# Fitting a nanobody to a bacterial plasmid stabilization protein

The surface this nanobody covers is largely helical, with hydrophobic side chains and a glutamate bordered by lysines and arginines. It belongs to the target, a bacterial plasmid stabilization protein, and the binder reaches it with two loops, CDR2 and CDR3.

Target sequence: MNYEVELAPPAQKDLDAFRGKLLAKFETLILALSDNPRPRHSKKLSGGGSNWRIRSGAYRILYEIDEKRKTVRVYRIAHRKDVYK

Starting binder: EVQLVESGGGLVQPGGSLRLSCAASGRPLSGLAMAWYRQAPGKGRELVAGISMFGKTEYADSVKGRFTISRDNAKNTLYLQMNSLRPEDTAVYYCVAEEVILPEYSVDKDEFEEYWGQGTLVTVSS

Predicted complex (target, then binder):
Amino acid sequence: MNYEVELAPPAQKDLDAFRGKLLAKFETLILALSDNPRPRHSKKLSGGGSNWRIRSGAYRILYEIDEKRKTVRVYRIAHRKDVYK
Amino acid sequence: EVQLVESGGGLVQPGGSLRLSCAASGRPLSGLAMAWYRQAPGKGRELVAGISMFGKTEYADSVKGRFTISRDNAKNTLYLQMNSLRPEDTAVYYCVAEEVILPEYSVDKDEFEEYWGQGTLVTVSS
Repeated sequence: MNYEVELAPPAQKDLDAFRGKLLAKFETLILALSDNPRPRHSKKLSGGGSNWRIRSGAYRILYEIDEKRKTVRVYRIAHRKDVYK
Repeated sequence: EVQLVESGGGLVQPGGSLRLSCAASGRPLSGLAMAWYRQAPGKGRELVAGISMFGKTEYADSVKGRFTISRDNAKNTLYLQMNSLRPEDTAVYYCVAEEVILPEYSVDKDEFEEYWGQGTLVTVSS
């Protein structure tokens, strides 16, 4: 199953702040959503729509799934303390 | 099971240029973070340049503006263009690939595998 994965401008800006192994980890996680946008450890967020989250240590990757278009749009990559502000 | 083979090293005069190549096999480069390291005689290995899976580059301060990292995914090859070479650039240059292991997208235990080439010698001397 192949989804097109895209980064919204806020997520692109978030990603630009990371370097080294942490950057490699987030990029790998984002790429993996193309094959499976609902991995075992993901969580669907409340509030309607198709908004999802993956946890990576203290960080959260937030994305939405459009099943009709087969796209995944990542819109935040943030520390858990910053995600809900 | 990534194999990396560097080429393009040699002897060059100060101010000259060289282009290093790193041919990868086993996996596509597009799924790997890649870097060039170098080791001068009597010194430890140091990062020269890196390129992330999504194309973000970084450079050691000593090479900024002179070196350019790039890759060609169709040829599965990483490059380092080295311009305005100086004697202090003399070193063995290594191609490095990093694979992130994410079992079932579990983030409880991350593992990283590093793959190193054999190195190619660059000598900058009159």

Every structure here is computed, and every effect reflects a predicted interface score rather than a measurement. Residues are numbered sequentially along each chain, not by an antibody scheme. Each design is made from the running best, initially the starting binder, and compared with it. Only improvements are carried forward.

Design 1. Problem: The binder's Phe112, in CDR3, rests against target Lys21. What does adding a hydroxyl through Phe112Tyr do? Solution: Predicted binding is about the same. Tyrosine keeps the lysine contact, suggesting that either ring serves, while binder Val107 loses its packing against target Arg55 and Ser56.

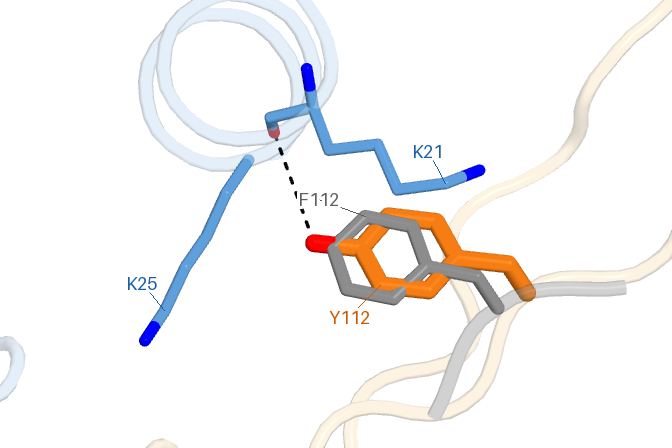
Phe112Tyr, with the old side chain in gray, the new one in orange, and target Lys21 and Lys25 in blue. The close-ups each come from a single predicted structure, whose polar contacts are dashed; the discussion ignores those that don't recur across predictions.

Design 2. Problem: In CDR2, Phe54 nestles among target Leu7, Leu15, Glu27 and Ile30. How does Phe54Thr fare? Solution: Predicted binding is far weaker. No reliable bound structure emerges, but threonine is probably too short and polar to cover this mostly hydrophobic patch.

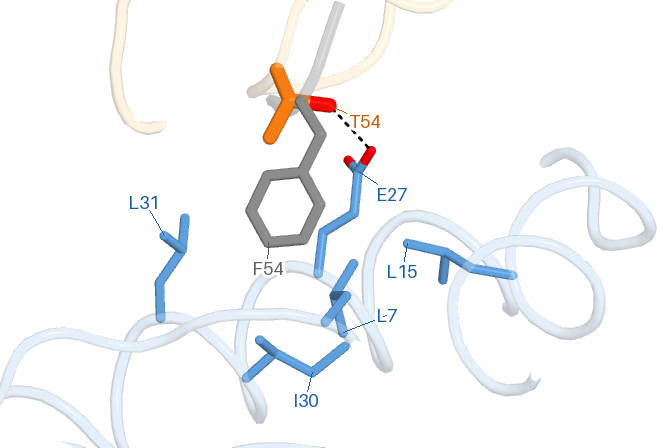
Phe54Thr with target Leu7, Leu15, Glu27, Ile30 and Leu31.

Design 3. Problem: What if Phe54Glu replaces the ring on that same patch with an acid? Solution: The mutation is predicted to impair binding severely, and the binder's placement becomes uncertain. A negative charge is likely costly among hydrophobic side chains and beside the target's own Glu27.

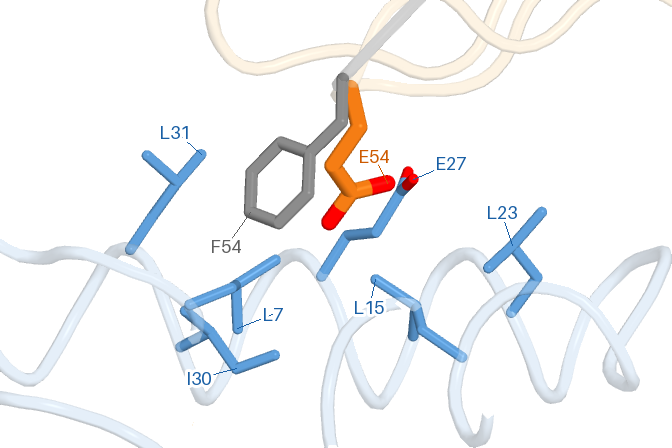
Phe54Glu overlaid on the earlier pose, near target Leu7, Leu15, Glu27 and Ile30.

Design 4. Problem: Val107 in CDR3 touches target Leu29, Arg55 and Ser56. What follows from Val107Pro, which restricts the backbone? Solution: The score is essentially level, so valine stays. Proline meets target His41, and binder Phe54 gains a backbone hydrogen bond to target Glu27, but binder Tyr105 leaves target Ala32 and Asn36. The gains and losses may cancel.

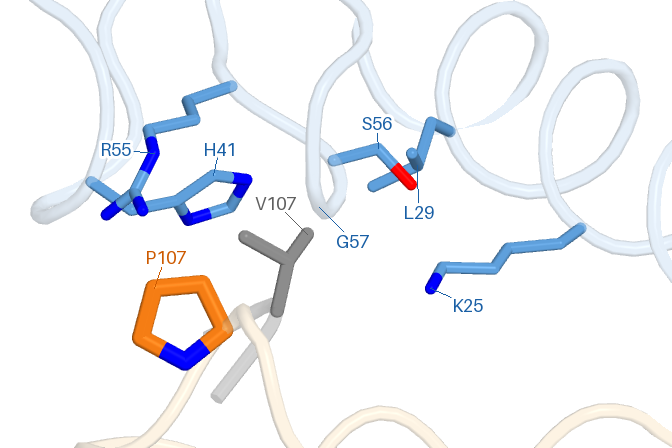
Val107Pro with target Leu29, His41, Arg55 and Ser56.

Design 5. Problem: Ser52 in CDR2 lies against target Leu23 and hydrogen bonds to Glu27. How does Ser52Asn compare? Solution: Predicted affinity is much lower, with no dependable pose to inspect. Asparagine can also form hydrogen bonds, so its extra bulk or different geometry may be the trouble.

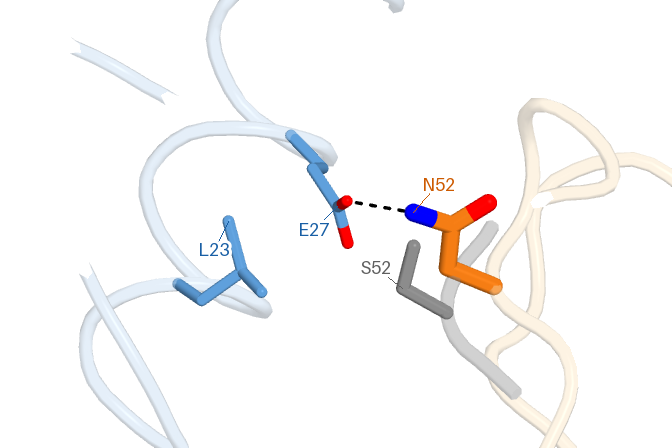
Ser52Asn beside target Leu23 and Glu27.

Design 6. Problem: Binder Met53 contacts target Ala24, Glu27 and Thr28, and binder Leu102 contacts target Thr28 and Leu29. The binder's Glu98 and Glu114 both form salt bridges with target Lys21. What do Met53His, Glu98Gln, Leu102Gln and Glu114Tyr do together? Solution: The design is far inferior by the score and cannot be placed confidently. Losing hydrophobic packing and charge pairing at once could explain this, though no single mutation can be blamed.

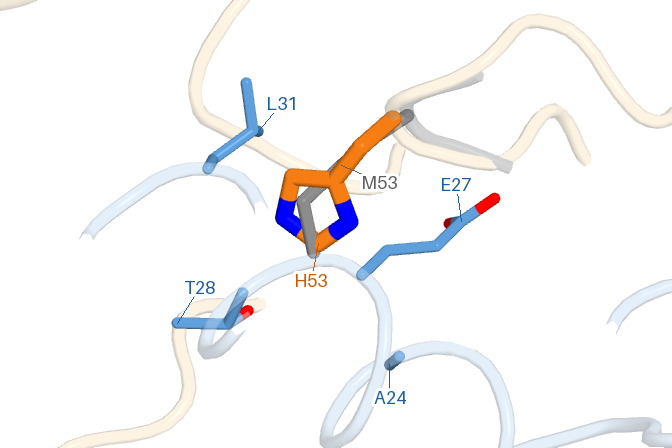
Met53His with target Ala24, Glu27, Thr28 and Leu31.

Design 7. Problem: In CDR3, Tyr105 touches target Ala32, Asn36 and Pro39, Ser106 grazes target His41, Val107 meets target Leu29, Arg55 and Ser56, and Asp110 pairs with target Lys25. What comes of Tyr105Asn, Ser106Ala, Val107Tyr and Asp110Gly? Solution: Predicted binding hardly moves. The new Tyr107 lies against target Leu29, Pro39 and His41, while the other three make little or no contact. Its ring may make up for what is lost, or this stretch may simply be tolerant.

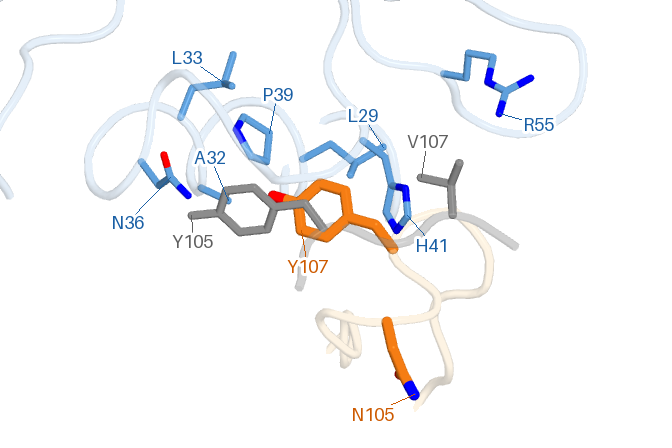
Val107Tyr and Tyr105Asn with target Leu29, Ala32, Asn36, Pro39 and His41.

Design 8. Problem: Glu98 in CDR3 forms a salt bridge with target Lys21. What happens when Glu98Gln alone removes its charge? Solution: Predicted affinity is about unchanged. Glutamine only brushes the lysine, and binder Phe54 gains a backbone hydrogen bond to target Glu27. This salt bridge seems to bring little net benefit.

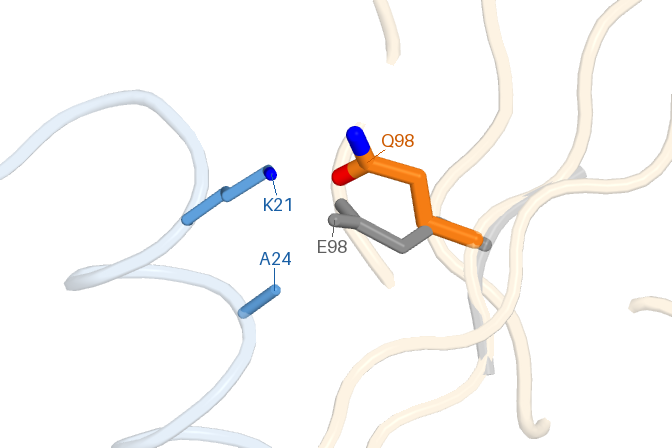
Glu98Gln beside target Lys21 and Ala24.

Design 9. Problem: Phe54Leu keeps a hydrophobic side chain where the ring meets target Leu7, Leu15, Glu27 and Ile30. What is the effect? Solution: Predicted binding is much weaker, and the complex has no trustworthy pose. Hydrophobicity alone appears insufficient, perhaps because the shorter, branched leucine lacks the necessary reach or shape.

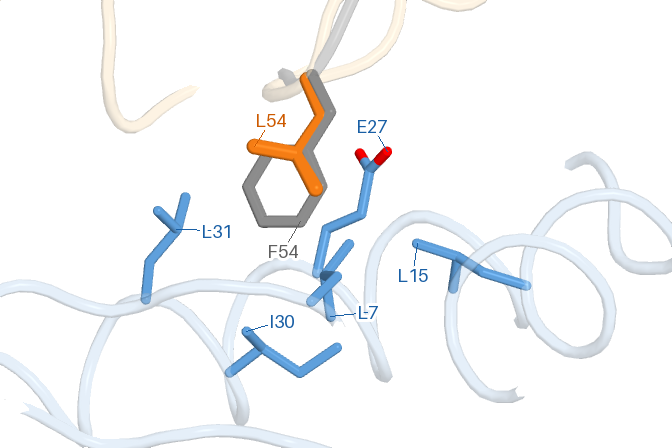
Phe54Leu among target Leu7, Leu15, Glu27, Ile30 and Leu31.

Design 10. Problem: Binder Tyr105 lies along target Ala32, Asn36 and Pro39 and hydrogen bonds to the Ala32 backbone. What does Tyr105Ser change? Solution: The design roughly ties with the running best. Serine just reaches target Arg40, binder Val107 loses its packing, and binder Asp108 gains a hydrogen bond to the backbone of target Gly57. The tyrosine's contacts look dispensable, possibly because the loop can rearrange.

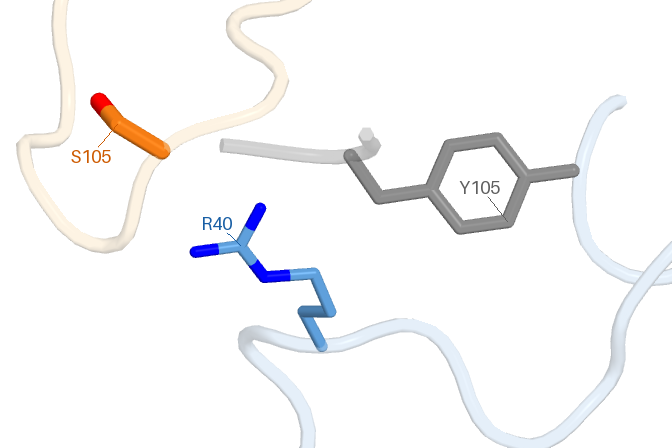
Tyr105Ser near target Arg40, with the old binder overlaid on the new pose.

Design 11. Problem: Met53 in CDR2 touches target Ala24, Glu27 and Thr28, and its backbone hydrogen bonds to Glu27. How does Met53Ile do? Solution: It is predicted to improve binding and becomes the running best. Isoleucine keeps all these contacts except Ala24, and neighboring Phe54 gains a backbone hydrogen bond to target Glu27, although binder Tyr105 and Val107 shed some contacts. A side chain branched near the backbone may steady CDR2 against the helix.

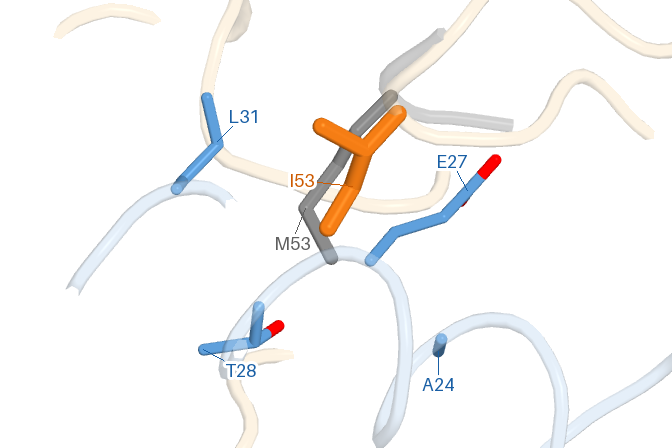
Met53Ile with target Ala24, Glu27, Thr28 and Leu31.

Design 12. Problem: Binder Phe54 now touches target Leu31 as well as Leu7, Leu15, Glu27 and Ile30. What does a different ring, through Phe54His, bring? Solution: Predicted affinity is far lower, and the binding arrangement is uncertain. Histidine is smaller and more polar, which probably suits this hydrophobic patch poorly.

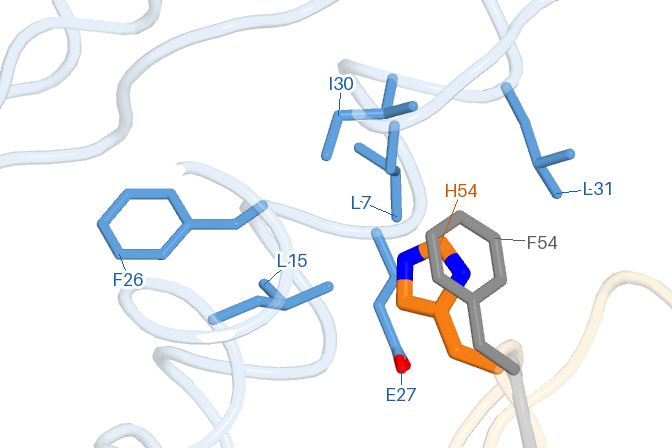
Phe54His overlaid on the earlier pose, near target Leu7, Leu15, Glu27, Ile30 and Leu31.

Design 13. Problem: The binder's Glu58 pairs with target Arg19, Leu102 covers target Thr28 and Leu29, Ser106 makes a backbone hydrogen bond to target His41, and Phe112 touches target Lys21. How do Glu58Asp, Leu102Asn, Ser106Gly and Phe112His perform together? Solution: They are predicted to impair binding greatly. Asp58 and His112 keep their partners, but Asn102 has no lasting contact, Gly106 only skims target Arg55, and binder Pro103 now meets target Leu29. Lost leucine packing is a plausible cause, though it is not isolated.

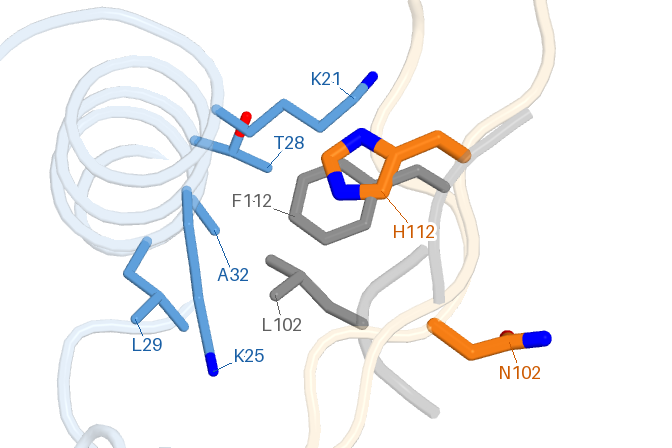
Phe112His and Leu102Asn with target Lys21, Lys25, Thr28 and Leu29.

Design 14. Problem: What if Glu98Leu swaps the acid paired with target Lys21 for a hydrophobic side chain? Solution: Predicted binding is stronger, and Leu98 joins Ile53 in the running best. Leucine leans on the lysine, and binder Val107 regains its packing with target Arg55. Lysine has a long hydrocarbon stem, and since glutamine makes no difference here, the gain probably reflects hydrophobic contact more than charge removal.

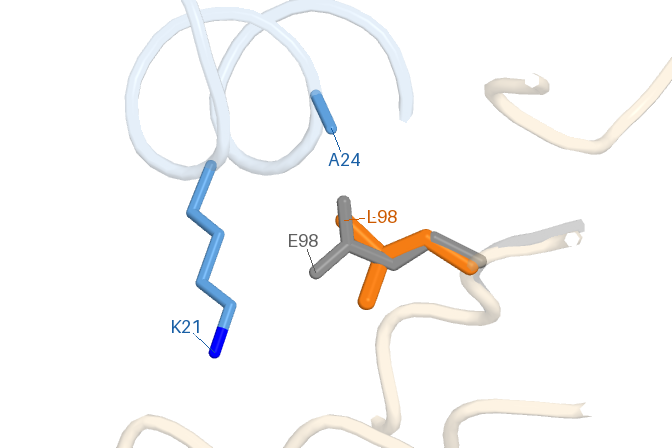
Glu98Leu beside target Lys21 and Ala24.

Design 15. Problem: Phe54Trp enlarges the ring that sits among target Leu7, Leu15, Glu27, Ile30 and Leu31. Where does it rank? Solution: It is inferior by the score. Tryptophan retains these contacts and the backbone hydrogen bond, but binder Ile53 loses target Thr28. The added bulk may nudge the loop out of position.

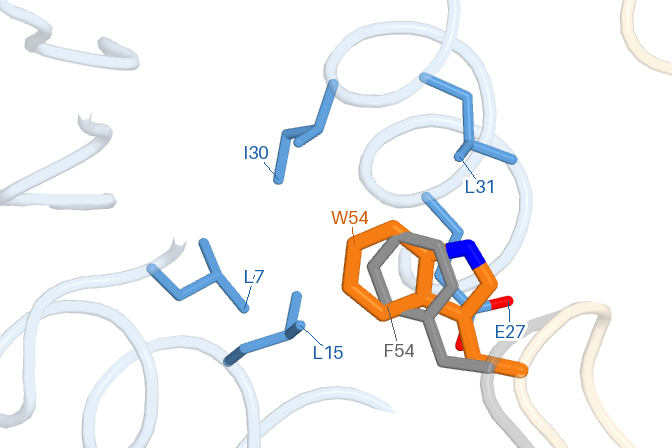
Phe54Trp among target Leu7, Leu15, Glu27, Ile30 and Leu31.

Design 16. Problem: The binder's Ile53 touches target Glu27 and Thr28, Phe54 covers the hydrophobic patch, Val107 contacts target Arg55 and Gly57, and Asp110 pairs with target Lys25. What results from Ile53Lys, Phe54Lys, Val107Trp and Asp110Glu? Solution: Predicted binding is far weaker, with no credible pose. Charged lysines at two packing positions are likely suspects, but the four effects cannot be separated.

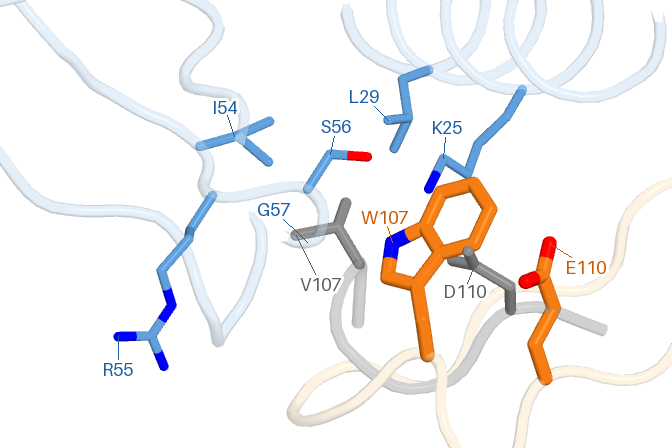
Val107Trp and Asp110Glu overlaid on the earlier pose, with target Lys25, Leu29, Arg55 and Gly57.

Design 17. Problem: Phe54Met puts a flexible chain where the ring touches target Leu7, Leu15, Glu27, Ile30 and Leu31. How does it compare? Solution: Predicted affinity is similar, so phenylalanine stays. Methionine keeps the last three partners and the backbone hydrogen bond, while binder Ile53 trades target Thr28 for Ala24. A long, unbranched hydrophobic chain may adapt to the patch in a way leucine cannot.

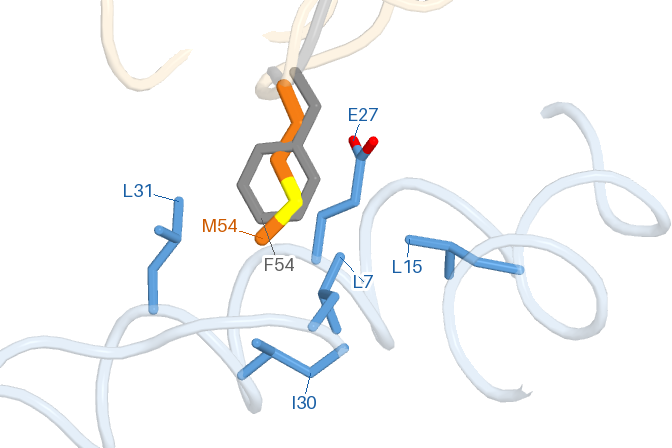
Phe54Met with target Leu7, Leu15, Glu27, Ile30 and Leu31.

Design 18. Problem: Binder Ile53 rests on target Glu27 and Thr28, with a backbone hydrogen bond to the former. What does Ile53His do? Solution: The design is far inferior by the score. Histidine keeps the bond and touches target Glu27 and Leu31, so the contacts do not explain such a large drop. A polar ring may fit here less well than isoleucine or methionine.

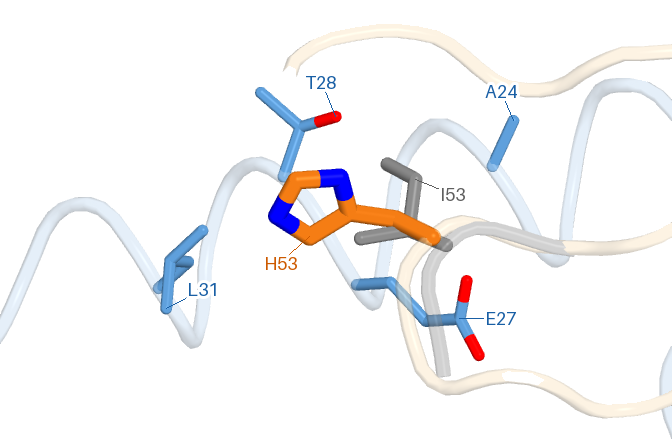
Ile53His with target Ala24, Glu27, Thr28 and Leu31.

Design 19. Problem: In CDR3, Pro103 and Ser106 have no persistent target contact, Val107 touches target Arg55 and shares a backbone hydrogen bond with target Gly57, and Phe112 rests on target Lys21. What do Pro103Asp, Ser106Asp, Val107Pro and Phe112Tyr do together? Solution: Predicted affinity is higher, and all four are carried forward. Pro107 meets target His41 and Arg55, while Tyr112 lies against target Lys21 and Lys25 and hydrogen bonds to the Lys21 backbone. Neither aspartate settles on a partner, though their charge may complement this basic surface. Val107Pro and Phe112Tyr are each neutral in the starting binder, so credit belongs to the combination.

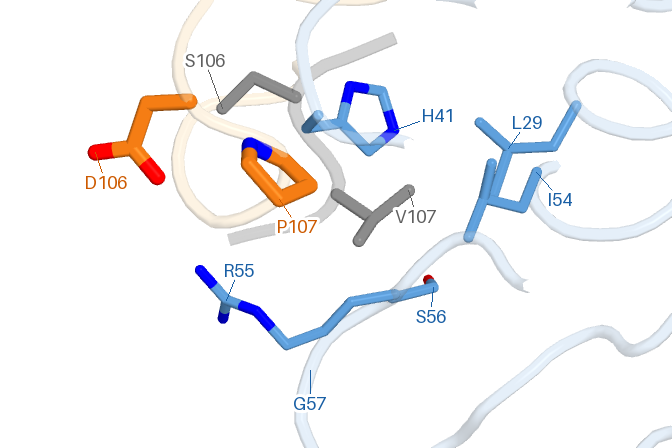
Val107Pro and Ser106Asp with target Leu29, His41, Arg55 and Gly57.

Design 19 is the overall best, with far stronger predicted binding than the start and a confidently modelled interface. It carries Met53Ile, Glu98Leu, Pro103Asp, Ser106Asp, Val107Pro and Phe112Tyr.

Final binder: EVQLVESGGGLVQPGGSLRLSCAASGRPLSGLAMAWYRQAPGKGRELVAGISIFGKTEYADSVKGRFTISRDNAKNTLYLQMNSLRPEDTAVYYCVALEVILDEYDPDKDEYEEYWGQGTLVTVSS

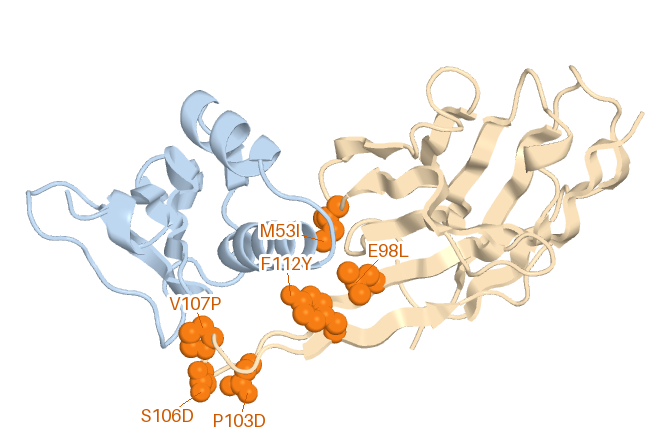
The final complex, with the target in pale blue, the binder in pale orange, and side chains that differ from the start as orange spheres.

What does this target want from a binder? The predictions favor a closely fitted CDR2, with a small serine at 52, isoleucine at 53 and phenylalanine at 54, all hydrogen bonding to target Glu27 through side chain or backbone. Position 54 also covers the hydrophobic patch, where methionine is the only comparable substitute tried. The predictions disfavor asparagine at 52, histidine at 53, and polar or charged residues, leucine or tryptophan at 54.

In CDR3, the predictions favor leucine at 98 against target Lys21. Binder Val100 and Leu102 cover the helix around target Thr28, and both designs that make 102 polar fare badly, although each includes other mutations. Positions 105 to 107 are more forgiving.

Around this core, the best model pairs binder Glu58, Glu104, Asp108, Asp110 and Glu114 with target Arg19, Arg40, Arg55, Lys25 and Lys21, respectively, though none of these pairs is tested alone. Overall, the predictions favor acidic side chains facing the basic border and well-shaped hydrophobic ones at the center.